Interviewer: What is the target?

Designer: It is an Xcc1710-like domain-containing protein from Chromatiaceae, possibly a single domain of it. The site spans strands, helices and loops, mixing aromatic and aliphatic side chains with charged ones.

Interviewer: The target sequence is: MKFAQTEDADSNRVQGYGPQGTQIRDRRYTHALLVSAERLDPDWGPARAEALTPEHIAALLEGDPQVIVIGTGARQVFPDPAVYREAIARGVGVEFMDTGAACRTFNILLAEDRRVVAGLLPY

The starting design, a 67-residue minibinder, is: DEMEKIKRKYWQLNYIANHPEEFSLEELKKAFKEFEEFLKKNKGKLKFMAVASIILRLFKEGIKAKQ

Backbone model:
């Protein structure tokens, strides 16, 4: 049996975000982060949205999520459609927004028990 | 491509809903109306708009906060 200090400490809910990093399970991450209800990969992605590749998106699609949410850093970036073409072809929702919005959106979707994966680029 | 244009408009409206402090009450109301019309026009394509309900809620909350 595993005890946690709070309900947030027992989940991959984003506890905080900003230029200093993203906090999950009382740890702070300063690089691009893949997170879902069951996955946390601090070595997932690039430092900048302009460097996103189809392979980065493919990693988010593992496990057949309903929706992937990509936080593109401090500001919103619209990637070339070729980057997320696989998500569209599989019928998976793909959402791009700044990382702050992505963290908030991920938490909402997670709380609704949606199969969501987030790719969170640093500020 | 037509789908790309639809997704770009959707993401632009999502930005506004997520950053109400950057816009006036009139701008938020206009964007909210645009988003409602956008959803109606693109009803058959809503499966790729995975966060549309969140966007609607954020618009309503942002408008209410500004009165």
């Amino acid at each position: 049996m595993k005890f946690a200090q709070t309900e947030d400490a027992d989940s991959n809910r984003v506890q905080g975000y900003g230029p200093q990093g993203t906090q999950i399970r009382d740890r702070r991450y300063t690089h691009a982060l893949l997170v879902s209800a069951e996955r946390l990969d601090p070595d997932w992605g690039p430092a900048r949205a302009e460097a996103l590749t189809p392979e980065h998106i493919a990693a988010l699609l593992e496990g057949d999520p309903q929706v992937i949410v990509i936080g593109t850093g401090a500001r919103q970036v619209f990637p070339d459609p070729a980057v997320y073409r696989e998500a569209i072809a599989r019928g998976v929702g793909v959402e791009f927004m700044d990382t702050g919005a992505a963290c908030r959106t991920f938490n909402i979707l997670l709380a609704e028990d949606r199969r969501v994966v987030a790719g969170l680029l640093p500020y | 491509d037509e789908m790309e244009k639809i997704k770009r408009k959707y993401w632009q409206l999502n930005y506004i809903a997520n950053h109400p402090e950057e816009f006036s009450l009139e701008e938020l109301k206009k964007a909210f109306k645009e988003f409602e019309e956008f959803l109606k026009k693109n009803k058959g394509k809503l499966k790729f708009m995975a966060v549309a309900s969140i966007i609607l809620r954020l618009f309503k909350e942002g408008i209410k906060a500004k009165q």

What kind of evidence are we discussing?

Designer: Every structure and outcome here is computed, and none is measured. Each trial is compared with the working design, the best one up to that point.

Interviewer: The first trial is Q12E, in the binder's helix 1. What happens?

Designer: Predicted binding is about the same. Q12 rests against target F78, while the glutamate makes no consistent contact. That suggests the glutamine's contact contributes little. The working design is unchanged.

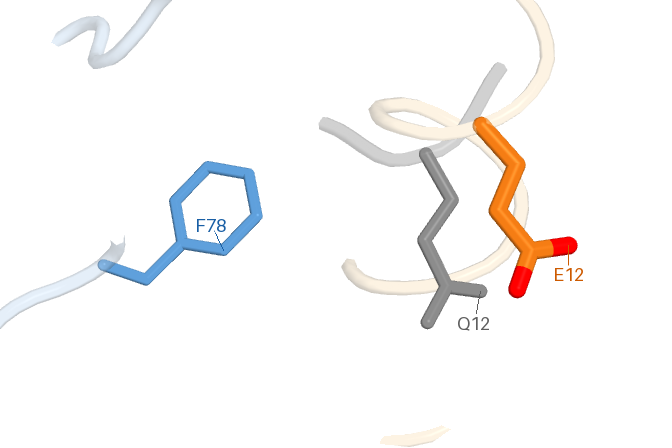
Q12E near target F78, with the old side chain in gray, the new one in orange and target residues in blue. Here and below, any dashes link polar atoms that lie close in one sampled model; the text counts only contacts that most of the models share.

Interviewer: What about N18G, later in that helix?

Designer: It brings a large predicted loss. N18 sits against target A101, and with glycine the binder has no reliable modelled placement. Glycine removes the side chain and tends to loosen helices, and either effect could matter. N18 stays.

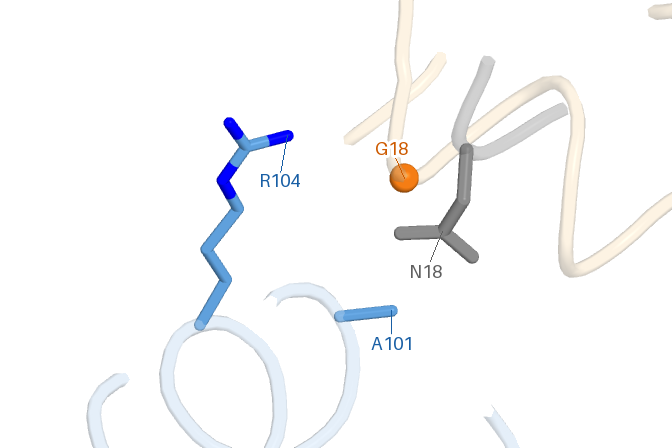
N18G with target A101 and R104.

Interviewer: And H19K, in the loop that follows?

Designer: Predicted affinity falls, so histidine remains. H19 hydrogen-bonds to target D98. Lysine makes a salt bridge there, and binder W11 gains a backbone hydrogen bond to target Q76. But the new positive charge lies near target R104, and repulsion may outweigh those additions.

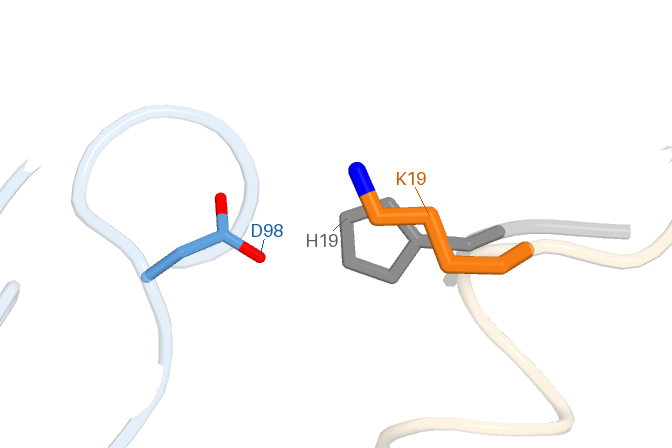
H19K beside target D98.

Interviewer: How does R57F, in helix 3, fare?

Designer: Predicted affinity is essentially level. The arginine only grazes target I108, and phenylalanine finds no lasting contact, so its hydrophobic ring apparently goes unused. The replacement is not adopted.

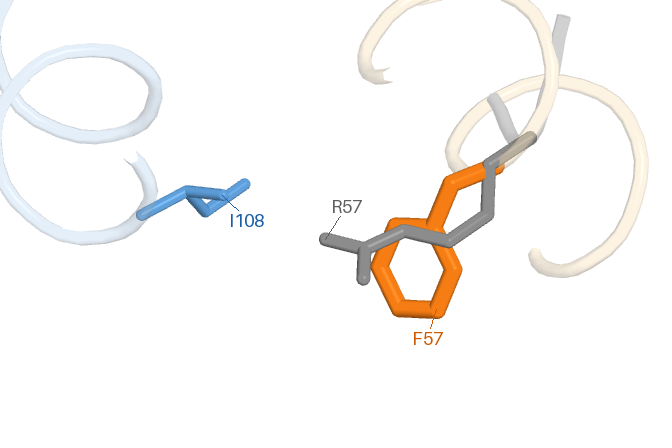
R57F near target I108.

Interviewer: What does Y10K do in helix 1?

Designer: It gives a large predicted gain and enters the working design. Tyrosine lies against target E95 and hydrogen-bonds to it, whereas lysine forms a salt bridge, plausibly a better match for that carboxylate.

Other contacts shift too. Binder W11 gains a hydrogen bond to the backbone of target V94, and binder K47 and F48 meet target G91 and Q66, respectively. Binder A50 lets go of target V67 and E95. This rearrangement may contribute alongside the charge pairing.

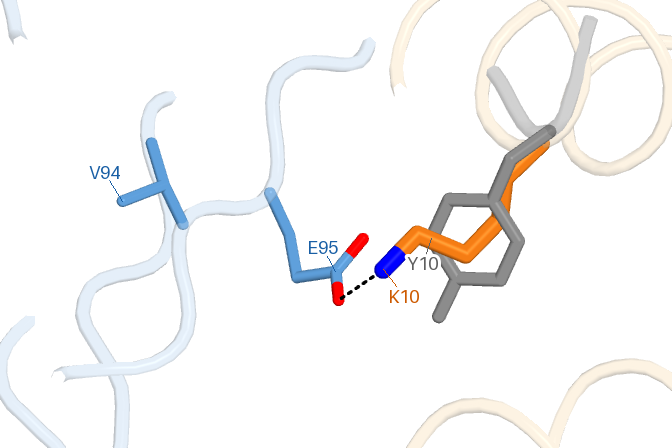
Y10K with target V94 and E95.

Interviewer: What about N14F, one helical turn along?

Designer: Predicted binding is much weaker, so N14 stays. Asparagine just brushes target M97, while phenylalanine presses against target E95 and M97. Binder A50 regains target V67, but binder W11 loses target V94 and binder F48 loses target Q66. The ring seems to make its contacts at the expense of more useful ones.

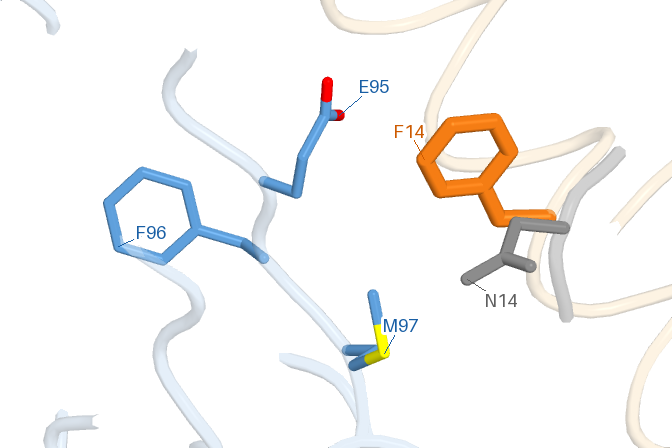
N14F with target E95, F96 and M97.

Interviewer: And K47R, in the loop before helix 3?

Designer: Predicted affinity decreases, and lysine is retained. Both side chains are positive and both lie against target G91, so the contacts don't explain the difference.

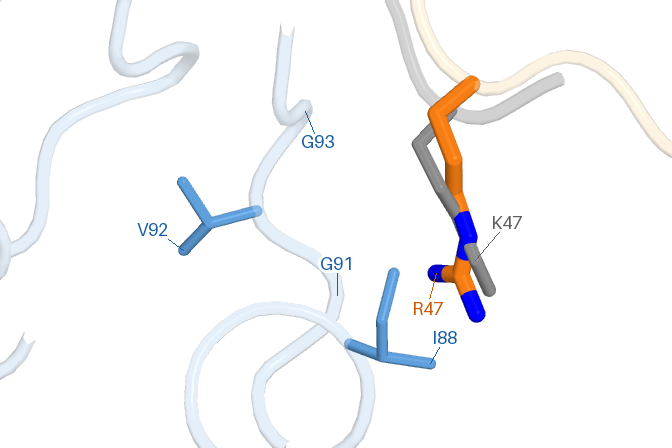
K47R with target I88, G91, V92 and G93.

Interviewer: Back in helix 1, what comes of W11Y?

Designer: A large predicted loss, which leaves tryptophan in place. W11 nestles among target F78, Y84, V94, E95 and F96, hydrogen-bonding to E95 and the V94 backbone. Tyrosine keeps only F78. Binder N18 gains a backbone hydrogen bond to target R104, but binder E4, K7 and Q12 lose packing, suggesting a less well seated helix.

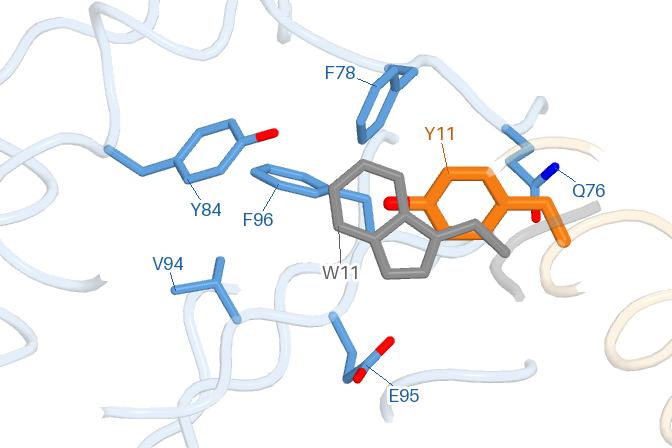
W11Y with target Q76, F78, Y84, V94, E95 and F96.

Interviewer: And W11F at the same position?

Designer: Predicted binding is stronger, and F11 joins K10 in the working design. Phenylalanine gives up tryptophan's hydrogen bonds and settles against target Q76, V77, F78 and F96. Binder Q12 leaves target F78, but binder E4 and K7 now reach it, and K7 also meets target Y84.

Smaller size alone cannot be the reason, given tyrosine's result. My inference is that this largely nonpolar patch accepts a compact ring but accommodates tyrosine's hydroxyl poorly.

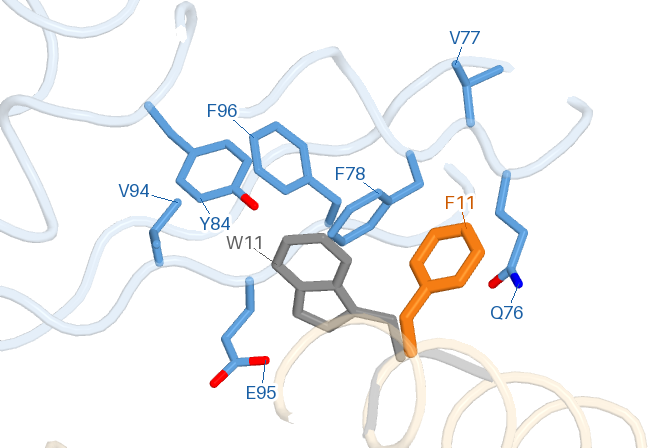
W11F with target Q76, V77, F78, Y84 and F96.

Interviewer: What happens with F48Y, in the loop before helix 3?

Designer: Predicted affinity falls sharply. In the working design, F48 tucks against target Q66, V67, L109 and R114. Tyrosine merely skims target G91, V92 and E95, and binder E4 and K7 lose contacts too. The cost of burying a hydroxyl may displace the ring. F48 is kept.

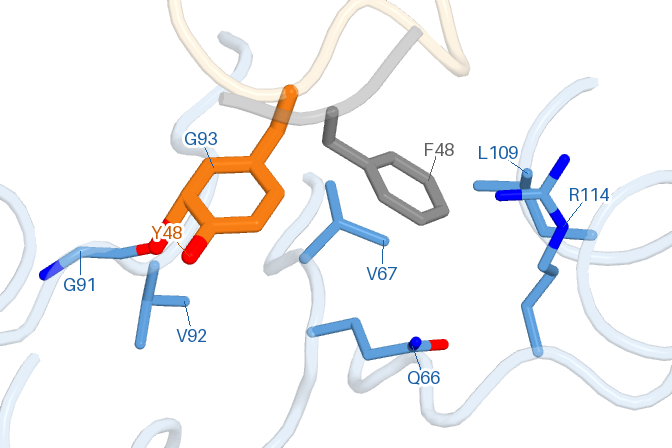
F48Y with target Q66, V67, G91, V92, L109 and R114.

Interviewer: How about F48L?

Designer: That is also a large predicted loss, and it is set aside. Leucine holds none of the ring's contacts steadily, and binder K7 loses its hydrogen bond to the backbone of target V94. Hydrophobicity alone appears insufficient, so phenylalanine's reach and flat shape probably matter.

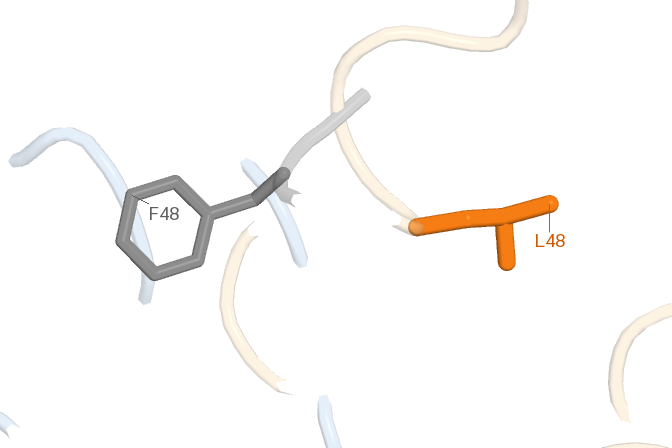
F48L, with the old binder overlaid on the new pose and no target residue near enough to draw.

Interviewer: What does V51Y do in helix 3?

Designer: Predicted affinity decreases greatly. Valine sits against target E95, whereas the tyrosine variant has no dependable docking arrangement. Crowding by the larger side chain is plausible, though there are no contacts to confirm it. V51 remains.

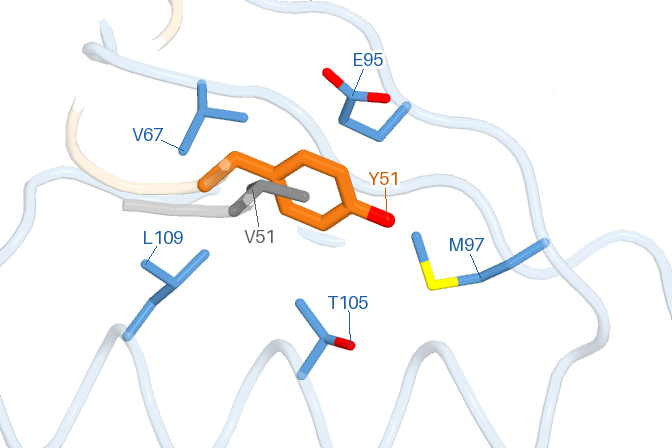
V51Y with target V67, E95, M97, T105 and L109.

Interviewer: And K10Y, restoring the original residue now that F11 is present?

Designer: Predicted binding is far weaker, so K10 stays. The salt bridge to target E95 gives way to a hydrogen bond. Binder A50 and V51 gain backbone hydrogen bonds to that glutamate, but binder K7 loses packing against target Y84, I88 and V94. The added hydrogen bonds apparently cannot compensate.

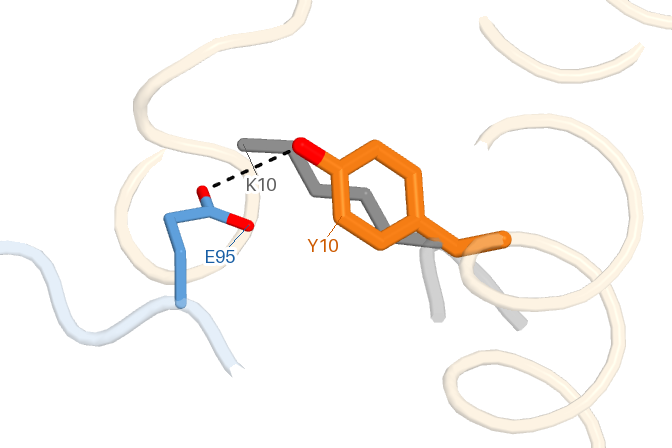
K10Y beside target E95.

Interviewer: How does N14I fare in helix 1?

Designer: It produces a large predicted loss and is dropped. Isoleucine makes fuller contact with target M97 than asparagine does, and binder F11 gains a backbone hydrogen bond to target Q76. However, binder K7 loses target I88 and V94. As with phenylalanine, a bulkier hydrophobic group here seems to disturb the surrounding interface.

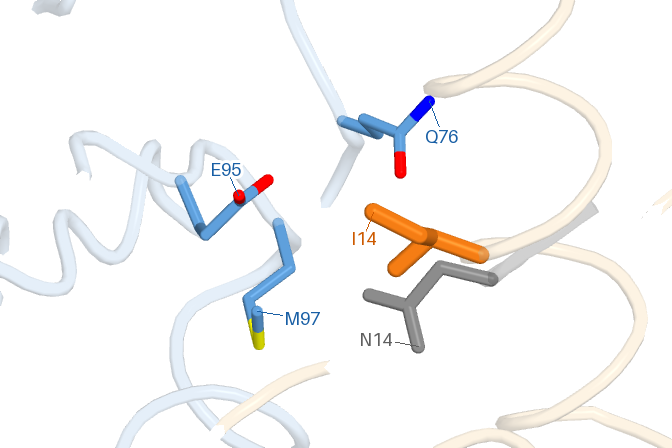
N14I with target Q76, E95 and M97.

Interviewer: What about M3L, near the start of that helix?

Designer: Predicted affinity rises, and L3 is carried forward with K10 and F11. Methionine and leucine both lean on target I88. Elsewhere, binder K7 loses packing against target V94, and binder K47 leaves target G91, so the contacts offer no clear explanation. Leucine's lower flexibility might make it less costly to hold in place.

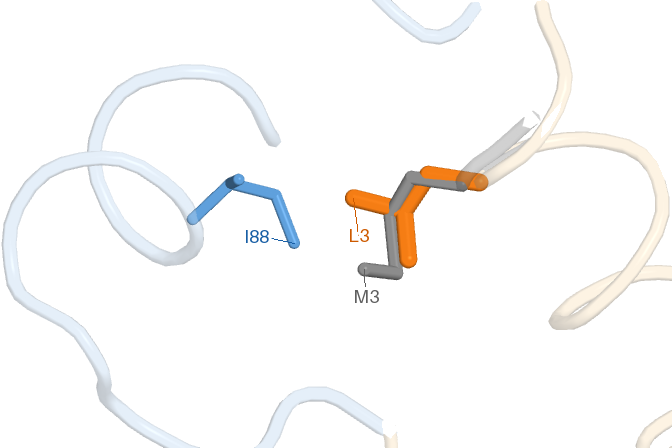
M3L beside target I88.

Interviewer: With L3 present, what does the reversal F11W do?

Designer: Predicted binding becomes much weaker. Tryptophan recovers its hydrogen bonds to target E95 and the V94 backbone, but lacks phenylalanine's contact with target V77. Binder K7 loses its own hydrogen bond to target V94, and binder E4 and K7 leave target F78. The larger ring may compete with its neighbours. F11 stays.

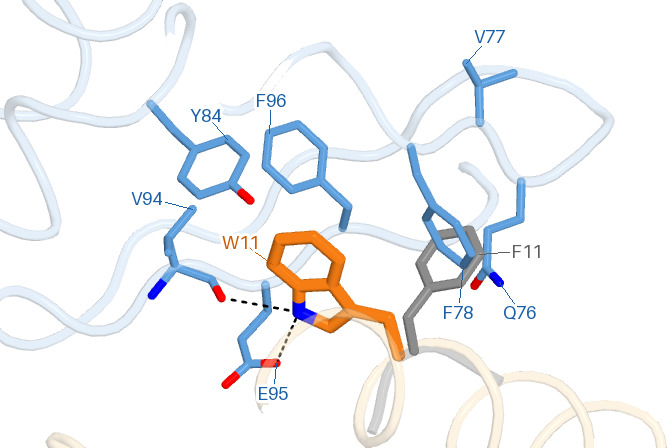
F11W with target Q76, V77, F78, Y84, V94, E95 and F96.

Interviewer: And the loop replacement F48Y on this working design?

Designer: Again the predicted loss is large, and F48 remains. Tyrosine keeps target Q66 but loses V67, L109 and R114. Binder F11 also loses packing against target Q76 and V77, despite gaining a backbone hydrogen bond to Q76. The hydroxyl's effect seems to spread well beyond the loop.

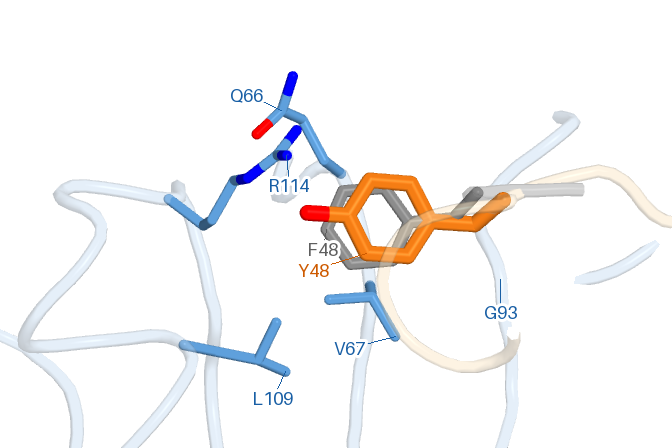
F48Y with target Q66, V67, G93, L109 and R114.

Interviewer: What does K10Y do alongside L3?

Designer: Predicted affinity falls steeply, so lysine is kept. Tyrosine again trades the salt bridge with target E95 for a hydrogen bond. Binder N18, A50 and V51 gain contacts, but binder L3 leaves target I88, and binder E4 and K7 leave target F78. Lysine may therefore help seat the start of helix 1.

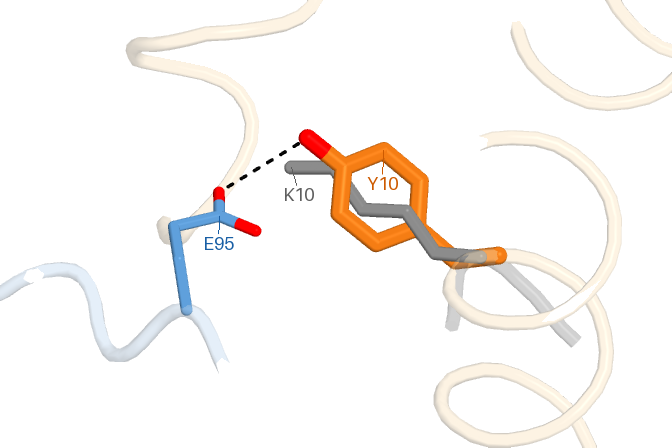
K10Y with target E95.

Interviewer: And K10R, which keeps the positive charge?

Designer: The result is a large predicted loss, and K10 stays. Lysine lies against target E95 and pairs with its charge, while arginine leaves the binder without a trustworthy modelled position. Charge alone seems insufficient. Arginine's longer, broader side chain may not fit, though no contacts establish that.

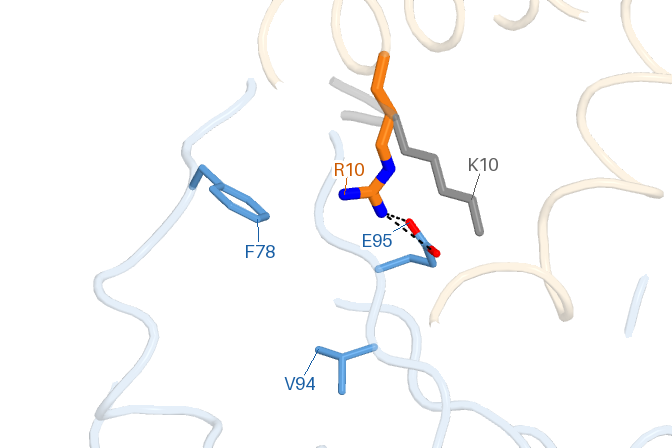
K10R with target F78, V94 and E95.

Interviewer: Which design comes out best overall?

Designer: The one carrying M3L, Y10K and W11F. Its predicted binding is much stronger than the starting design's, and its interface is modelled with confidence.

Its sequence is: DELEKIKRKKFQLNYIANHPEEFSLEELKKAFKEFEEFLKKNKGKLKFMAVASIILRLFKEGIKAKQ

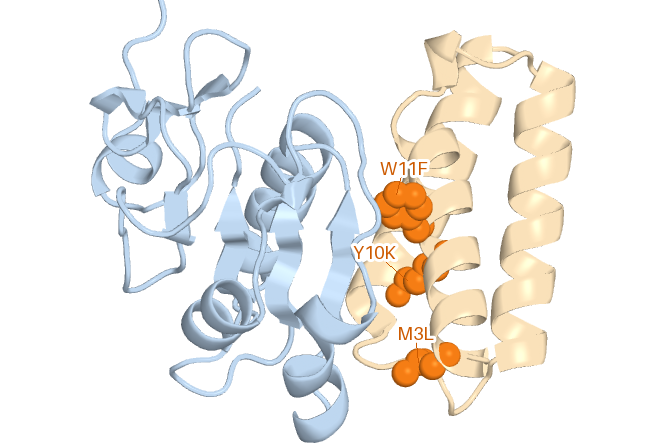
The whole final complex, with the target in pale blue, the binder in pale orange and side chains that differ from the start as orange spheres.

Interviewer: So what does this target want from a binder?

Designer: The predictions favor lysine at binder position 10, paired with target E95, and phenylalanines at positions 11 and 48. F11 fits against target Q76, V77, F78 and F96, while F48 fits against target Q66, V67, L109 and R114. Leucine is preferred to methionine at position 3, beside target I88.

They also favor keeping binder N18 by target A101 and R104, binder H19 by target D98, a compact valine at 51 and lysine at 47. Binder K7 is never replaced, but its packing against target F78, Y84 and I88 or its hydrogen bond to the V94 backbone often suffers in predicted losses, so it looks worth preserving. Positions 12 and 57 tolerate the replacements tried.

The choices to avoid, on these predictions, are tyrosine or arginine at 10, tyrosine or tryptophan at 11, bulky hydrophobic groups at 14, glycine at 18, lysine at 19, arginine at 47, tyrosine or leucine at 48, and tyrosine at 51. The favored side chains suit their own patch of the target while leaving the binder's other key contacts in place.